The target is a bacterial Gp5/Type VI secretion system Vgr protein OB-fold domain-containing protein.

Target sequence: MDEKMARYVERAEGKYWGKYRGFVQDNNDPEQLGRLKVTVPSLLADAVSGWAWPCVPYAGAGIGFFFMPQVGDLVWVEFIEGEMDHPVWTGGSWGKPGGQTEVPQEALQSYPEQQVIKTPSGNVIIINDASGSESITIRTEENCEIVIERSAKKVLLRGDQGSEITIDGNGQKITVQANSVIVQGSAQMPEELATKTFVQMVFDTHTHPSGVGPTGPPMIPSTSNPKSLTQVLKAE

Starting nanobody (VHH), numbered sequentially along the chain: QLQLVESGGGLVQAGGSMRLSCAASGTISGLETGWHRQAPGKQRELVAKIIGVATIYDDSVKGRFTISRDNTKNTVYLQMNSLKVEDTAVYYCAAFDYEEGDKDYWGQGTQVTVSS

All structures, and all judgments of how a mutation affects binding, are computed rather than measured.

## Variant 1: V53G

In the binder's CDR2, V53 rests against target V48 and forms a backbone hydrogen bond with target Q25. V53G is expected to reduce affinity. The glycine makes little contact, and although binder G52 gains a backbone hydrogen bond to target T39, binder S29 and G30 lose their bonds to target D46, and binder I51 its bond to Q25. The valine probably both supplies packing and steadies the loop.

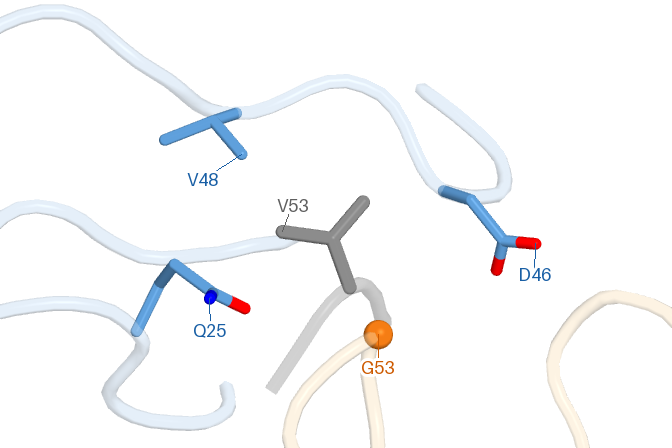
V53G is shown with target Q25, D46 and V48, with the old side chain in gray, the new residue in orange and the target in blue. These views use one predicted model apiece and draw its polar contacts as dashes; the discussion ignores those that don't recur across predictions.

## Variant 2: A54S+I56Y+Y98W

Binder A54 makes a backbone hydrogen bond to target Q25, and binder I56 grazes target V71 and G72. In CDR3, Y98 lies against target F23 and L74 and has a backbone hydrogen bond to target R21. Together, the mutations are expected to reduce affinity sharply. No bound arrangement is modelled reliably, so contacts cannot identify the cause.

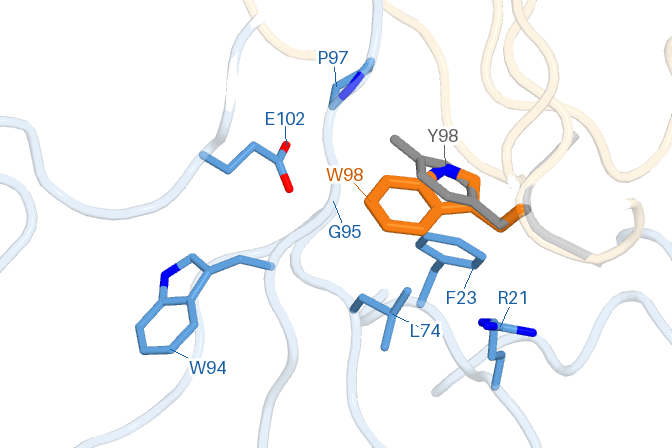
Y98W is shown among target R21, F23, L74 and P97.

## Variant 3: I51H+G52Y+A54T

All three mutations fall in CDR2. I51 contacts target F23 and G72 and, like A54, makes a backbone hydrogen bond to target Q25, while G52 lightly touches target Q25, T39 and D46. A large reduction in affinity is expected, and the binder's placement becomes uncertain. The added bulk may keep the loop from approaching the Q25 strand.

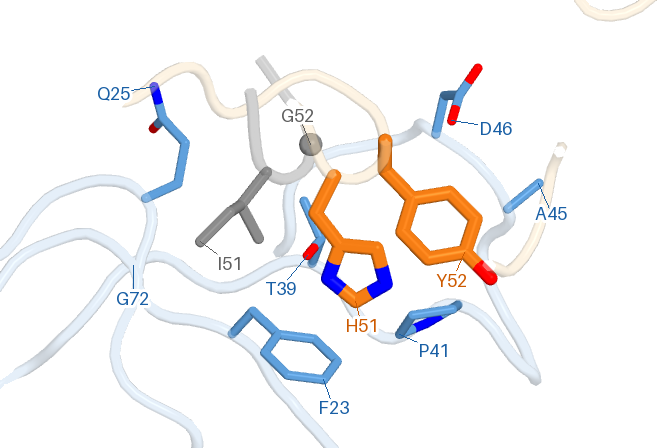
G52Y and I51H appear beside target F23, Q25, T39 and D46.

## Variant 4: A54M

A54M alone lengthens the small CDR2 residue whose backbone bonds to target Q25. This is expected to reduce affinity greatly. No dependable complex emerges, but a plausible inference is that the close backbone approach leaves no room for methionine.

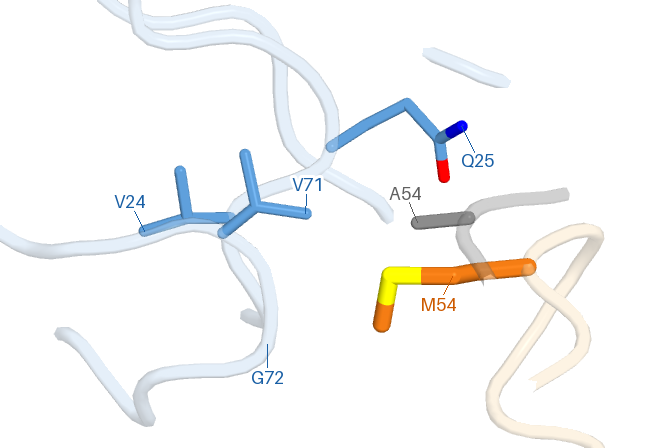
A54M is drawn with target V24, Q25, V71 and G72.

## Variant 5: G52Y

G52Y, now by itself, puts an aromatic ring where the binder's glycine skirts target Q25, T39 and D46. Affinity is expected to fall steeply, and the binding mode is unresolved. Tyrosine may crowd the target surface, or the loop may need a backbone conformation that glycine adopts more easily.

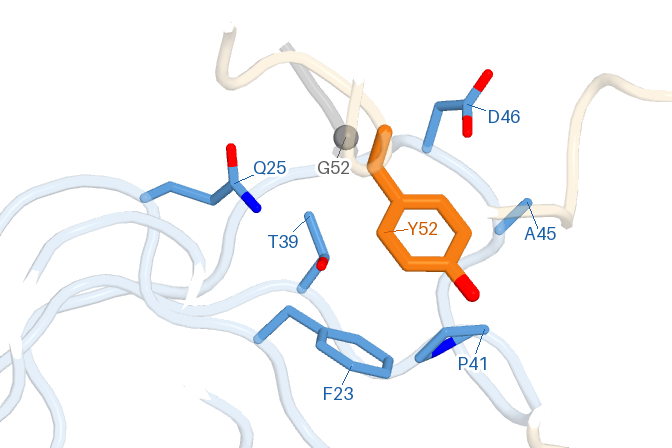
G52Y is shown near target Q25, T39, P41 and D46.

## Variant 6: I51T+G52E+E99T

In the parent sequence, I51 packs against target F23 and G72, G52 lies near target D46, and E99 in CDR3 forms a salt bridge with target R21. The combination is expected to reduce affinity severely, and it gives no trustworthy bound structure. Poorer nonpolar packing, an acid placed near D46 and removal of the salt bridge could each contribute.

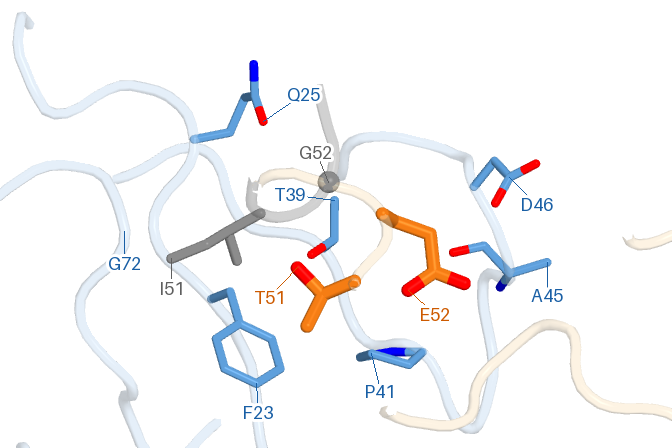
G52E and I51T are drawn with target F23, Q25, D46 and G72.

## Variant 7: S29M+G52K+Y98R

This variant alters all three CDRs: S29 hydrogen-bonds to target D46, G52 sits near that same aspartate, and Y98 contacts target R21, F23 and L74. The expected result is a large loss of affinity. With no reliable placement of the binder, the loss cannot be assigned to one mutation, although it again accompanies replacement of G52.

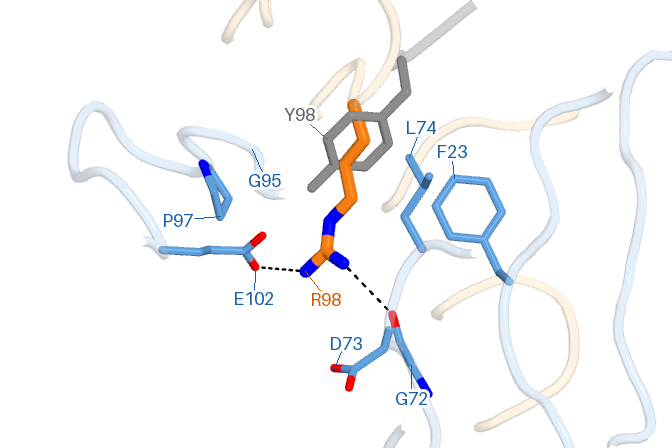
Y98R appears with target F23, L74, P97 and E102.

## Variant 8: A54V+F96L+E99Y

Binder A54 bonds to target Q25, binder F96 in CDR3 rests on target P97 and G98, and binder E99 pairs with target R21. Replacing all three is expected to reduce affinity substantially. The modelled complex is too uncertain to interpret, but crowding at position 54, loss of the aromatic ring at 96 and loss of the charge at 99 are possible causes.

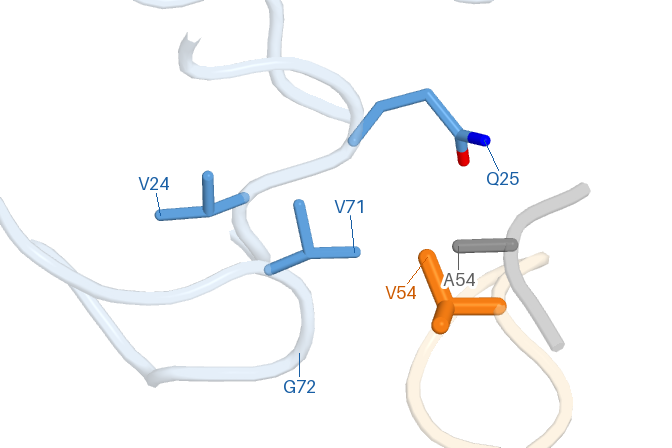
A54V is shown beside target V24, Q25, V71 and G72.

## Variant 9: E99D

E99D shortens the binder's acidic partner for target R21 by one methylene group. Affinity is expected to stay about the same, and the parent sequence is retained. Aspartate forms the same salt bridge, which suggests that this contact tolerates either chain length.

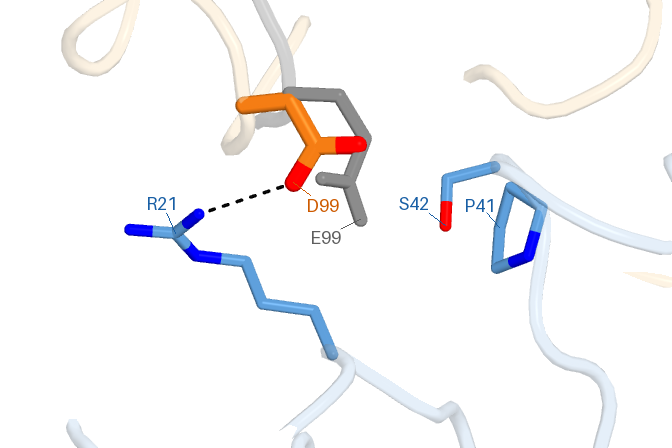
E99D is drawn with target R21, P41 and S42.

## Variant 10: E99L

E99L exchanges the same partner of target R21 for a nonpolar residue. The mutation is expected to reduce affinity. Leucine settles against target S42, but the salt bridge disappears, as does the hydrogen bond from binder S29 to target D46. Taken with E99D, this implies that negative charge is worth more here than the new packing.

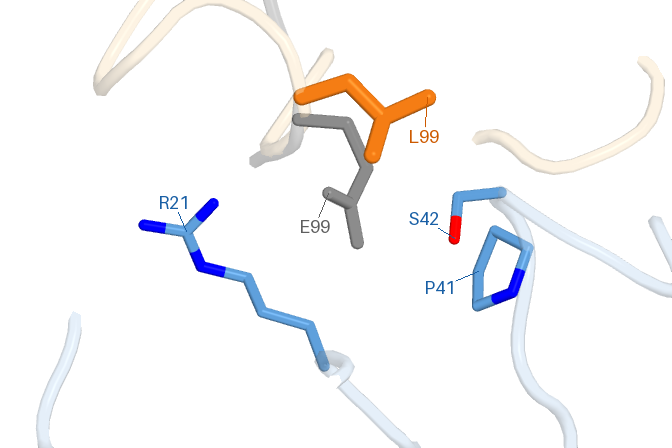
E99L is shown near target R21, P41 and S42.

## Variant 11: I51V+I56R+Y98R

The parent sequence is still the starting design, in which I51 contacts target F23, Q25 and G72, I56 brushes target V71 and G72, and Y98 meets target R21, F23 and L74. These mutations are expected to enhance affinity, and the variant becomes the parent sequence.

Binder V51 keeps the contacts with F23 and Q25, while R56 hydrogen-bonds to the V71 backbone and forms a salt bridge with target D73. Binder R98 preserves the tyrosine's contacts and adds packing against target P97 and a salt bridge to target E102. Elsewhere, binder V53 loses its packing against target V48. Either new salt bridge could explain the gain, but this variant does not separate the mutations.

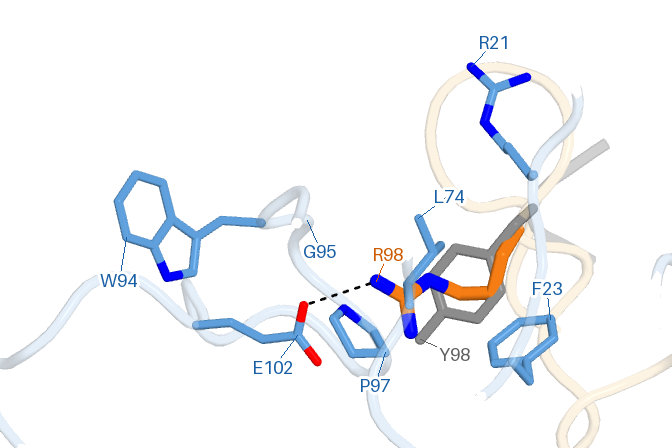
Y98R is shown among target R21, F23, L74, P97 and E102.

## Variant 12: R56I

R56I restores the binder's original isoleucine in place of the arginine that engages target V71 and D73. The reversion is expected to enhance affinity and is carried forward, leaving I51V+Y98R as the parent sequence. I56 makes only glancing contact with target V71 and G72, while binder V51 gains packing against G72. The arginine's polar bonds may not have repaid the cost of desolvating and ordering its long side chain.

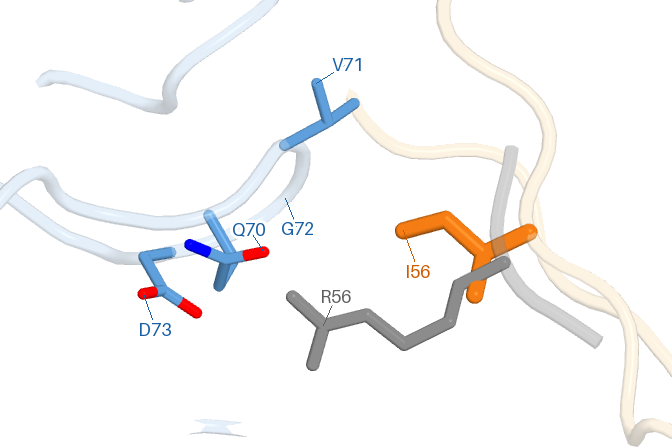
R56I appears beside target Q70, V71, G72 and D73.

## Variant 13: R98Y

Binder R98 has a backbone hydrogen bond to target R21, lies against target F23 and P97, and pairs with target E102. Returning it to tyrosine is expected to reduce affinity markedly. The ring contacts target F23, L74, G95 and P97, but the salt bridge and the R21 bond are gone, along with a hydrogen bond from binder D102 to the backbone of target K96. Arginine thus appears to supply polar anchoring that packing cannot replace.

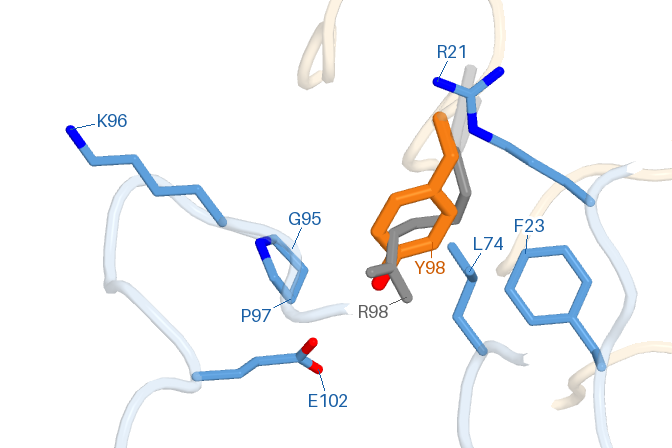
R98Y is drawn with target R21, F23, K96, P97 and E102.

## Variant 14: D102I

In CDR3, binder D102 leans on target K96 and hydrogen-bonds to its backbone. D102I is expected to cause a large drop in affinity. Isoleucine scarcely reaches K96, and binder R98 loses its backbone hydrogen bond to target R21. Binder positions 98 and 102 probably support each other in holding CDR3 against the target.

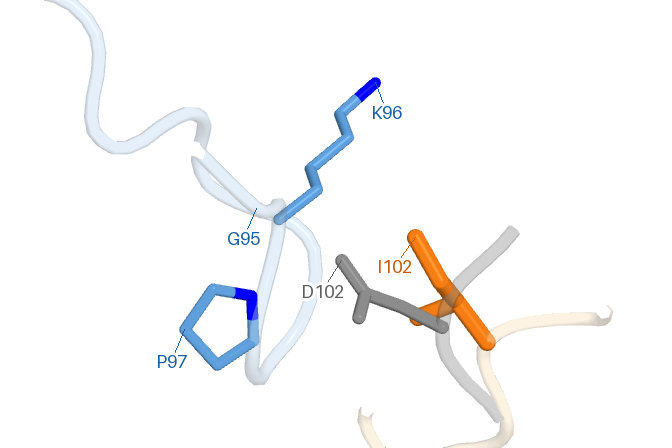
D102I is shown with target G95, K96 and P97.

## Variant 15: G52Y+R98Y+D102S

These mutations replace the binder's glycine near target Q25 and T39, its arginine paired with target E102, and its aspartate bonded to target K96. Affinity is expected to be far lower, and no clear binding mode is found. G52Y and R98Y are each unfavorable alone, so the result says little about D102S.

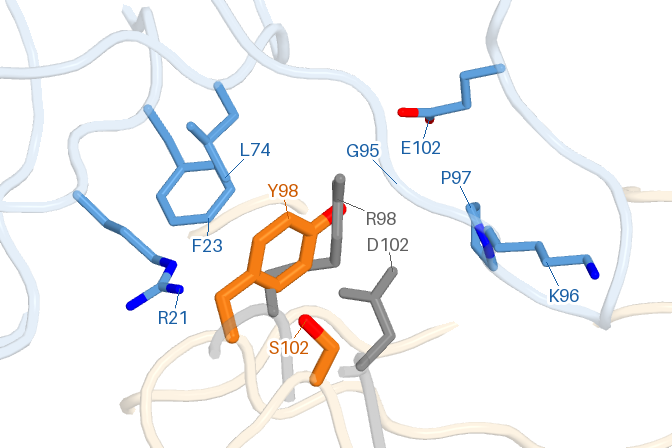
R98Y and D102S appear with target F23, K96, P97 and E102.

## Variant 16: R98F

R98F substitutes a nonpolar ring for the binder arginine that contacts target R21, F23, P97 and E102. The change is expected to reduce affinity strongly. Phenylalanine packs against target F23 and L74, and binder W106 gains contact with target G98, but the salt bridge, the R21 bond and the bond from binder D102 to target K96 are lost. As with tyrosine, aromatic packing seems unable to compensate for these polar contacts.

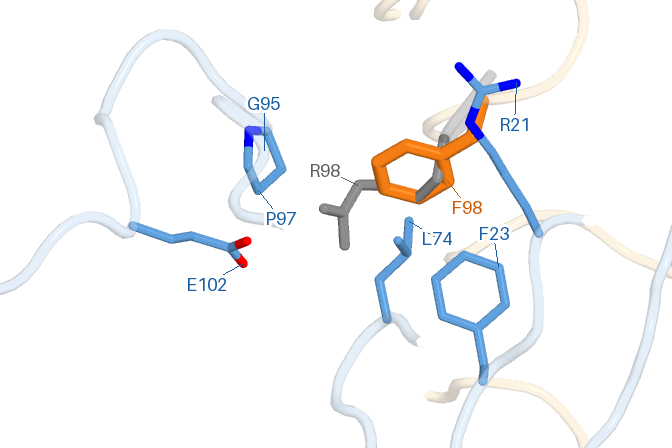
R98F is drawn among target R21, F23, L74 and E102.

## The final design and the target's preferences

The best design carries I51V+Y98R and is expected to have much higher affinity than the starting nanobody.

Final sequence: QLQLVESGGGLVQAGGSMRLSCAASGTISGLETGWHRQAPGKQRELVAKIVGVATIYDDSVKGRFTISRDNTKNTVYLQMNSLKVEDTAVYYCAAFDREEGDKDYWGQGTQVTVSS

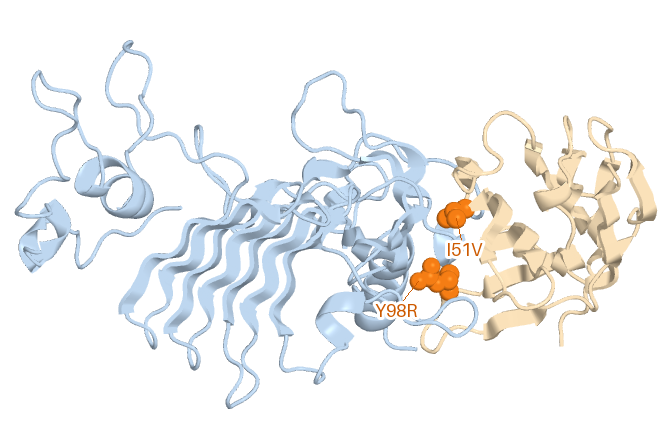
The final complex is shown with the target in pale blue, the binder in pale orange and the side chains of I51V+Y98R as orange spheres.

The predictions favor a compact CDR2 that makes backbone hydrogen bonds to target Q25 from positions 51, 53 and 54. Aliphatic residues suit position 51, against target F23 and G72, and position 53, against target V48, although the separate contribution of I51V is not established. Glycine is favored at 52 and alanine at 54. Every variant enlarging either is predicted to bind far more weakly, with G52Y and A54M each sufficient alone.

In CDR3, the predictions favor arginine at 98, whose long chain can lie against target F23 and P97 while its charge meets target E102. They also favor aspartate at binder 102 for the backbone of target K96, and either acidic residue at 99, which pairs with target R21 in the starting background. Binder F96 and D104 engage the target loop from P97 to G99, while binder S29, G30 and the framework residues R69 and N71 make polar contacts with target D46, though none of these is tested individually.

The changes to avoid, on these predictions, are bulk at binder positions 52 and 54, glycine at 53, aromatic residues at 98 and nonpolar replacements at 99 and 102. At 56, isoleucine is favored over arginine even though arginine makes more polar bonds to the target.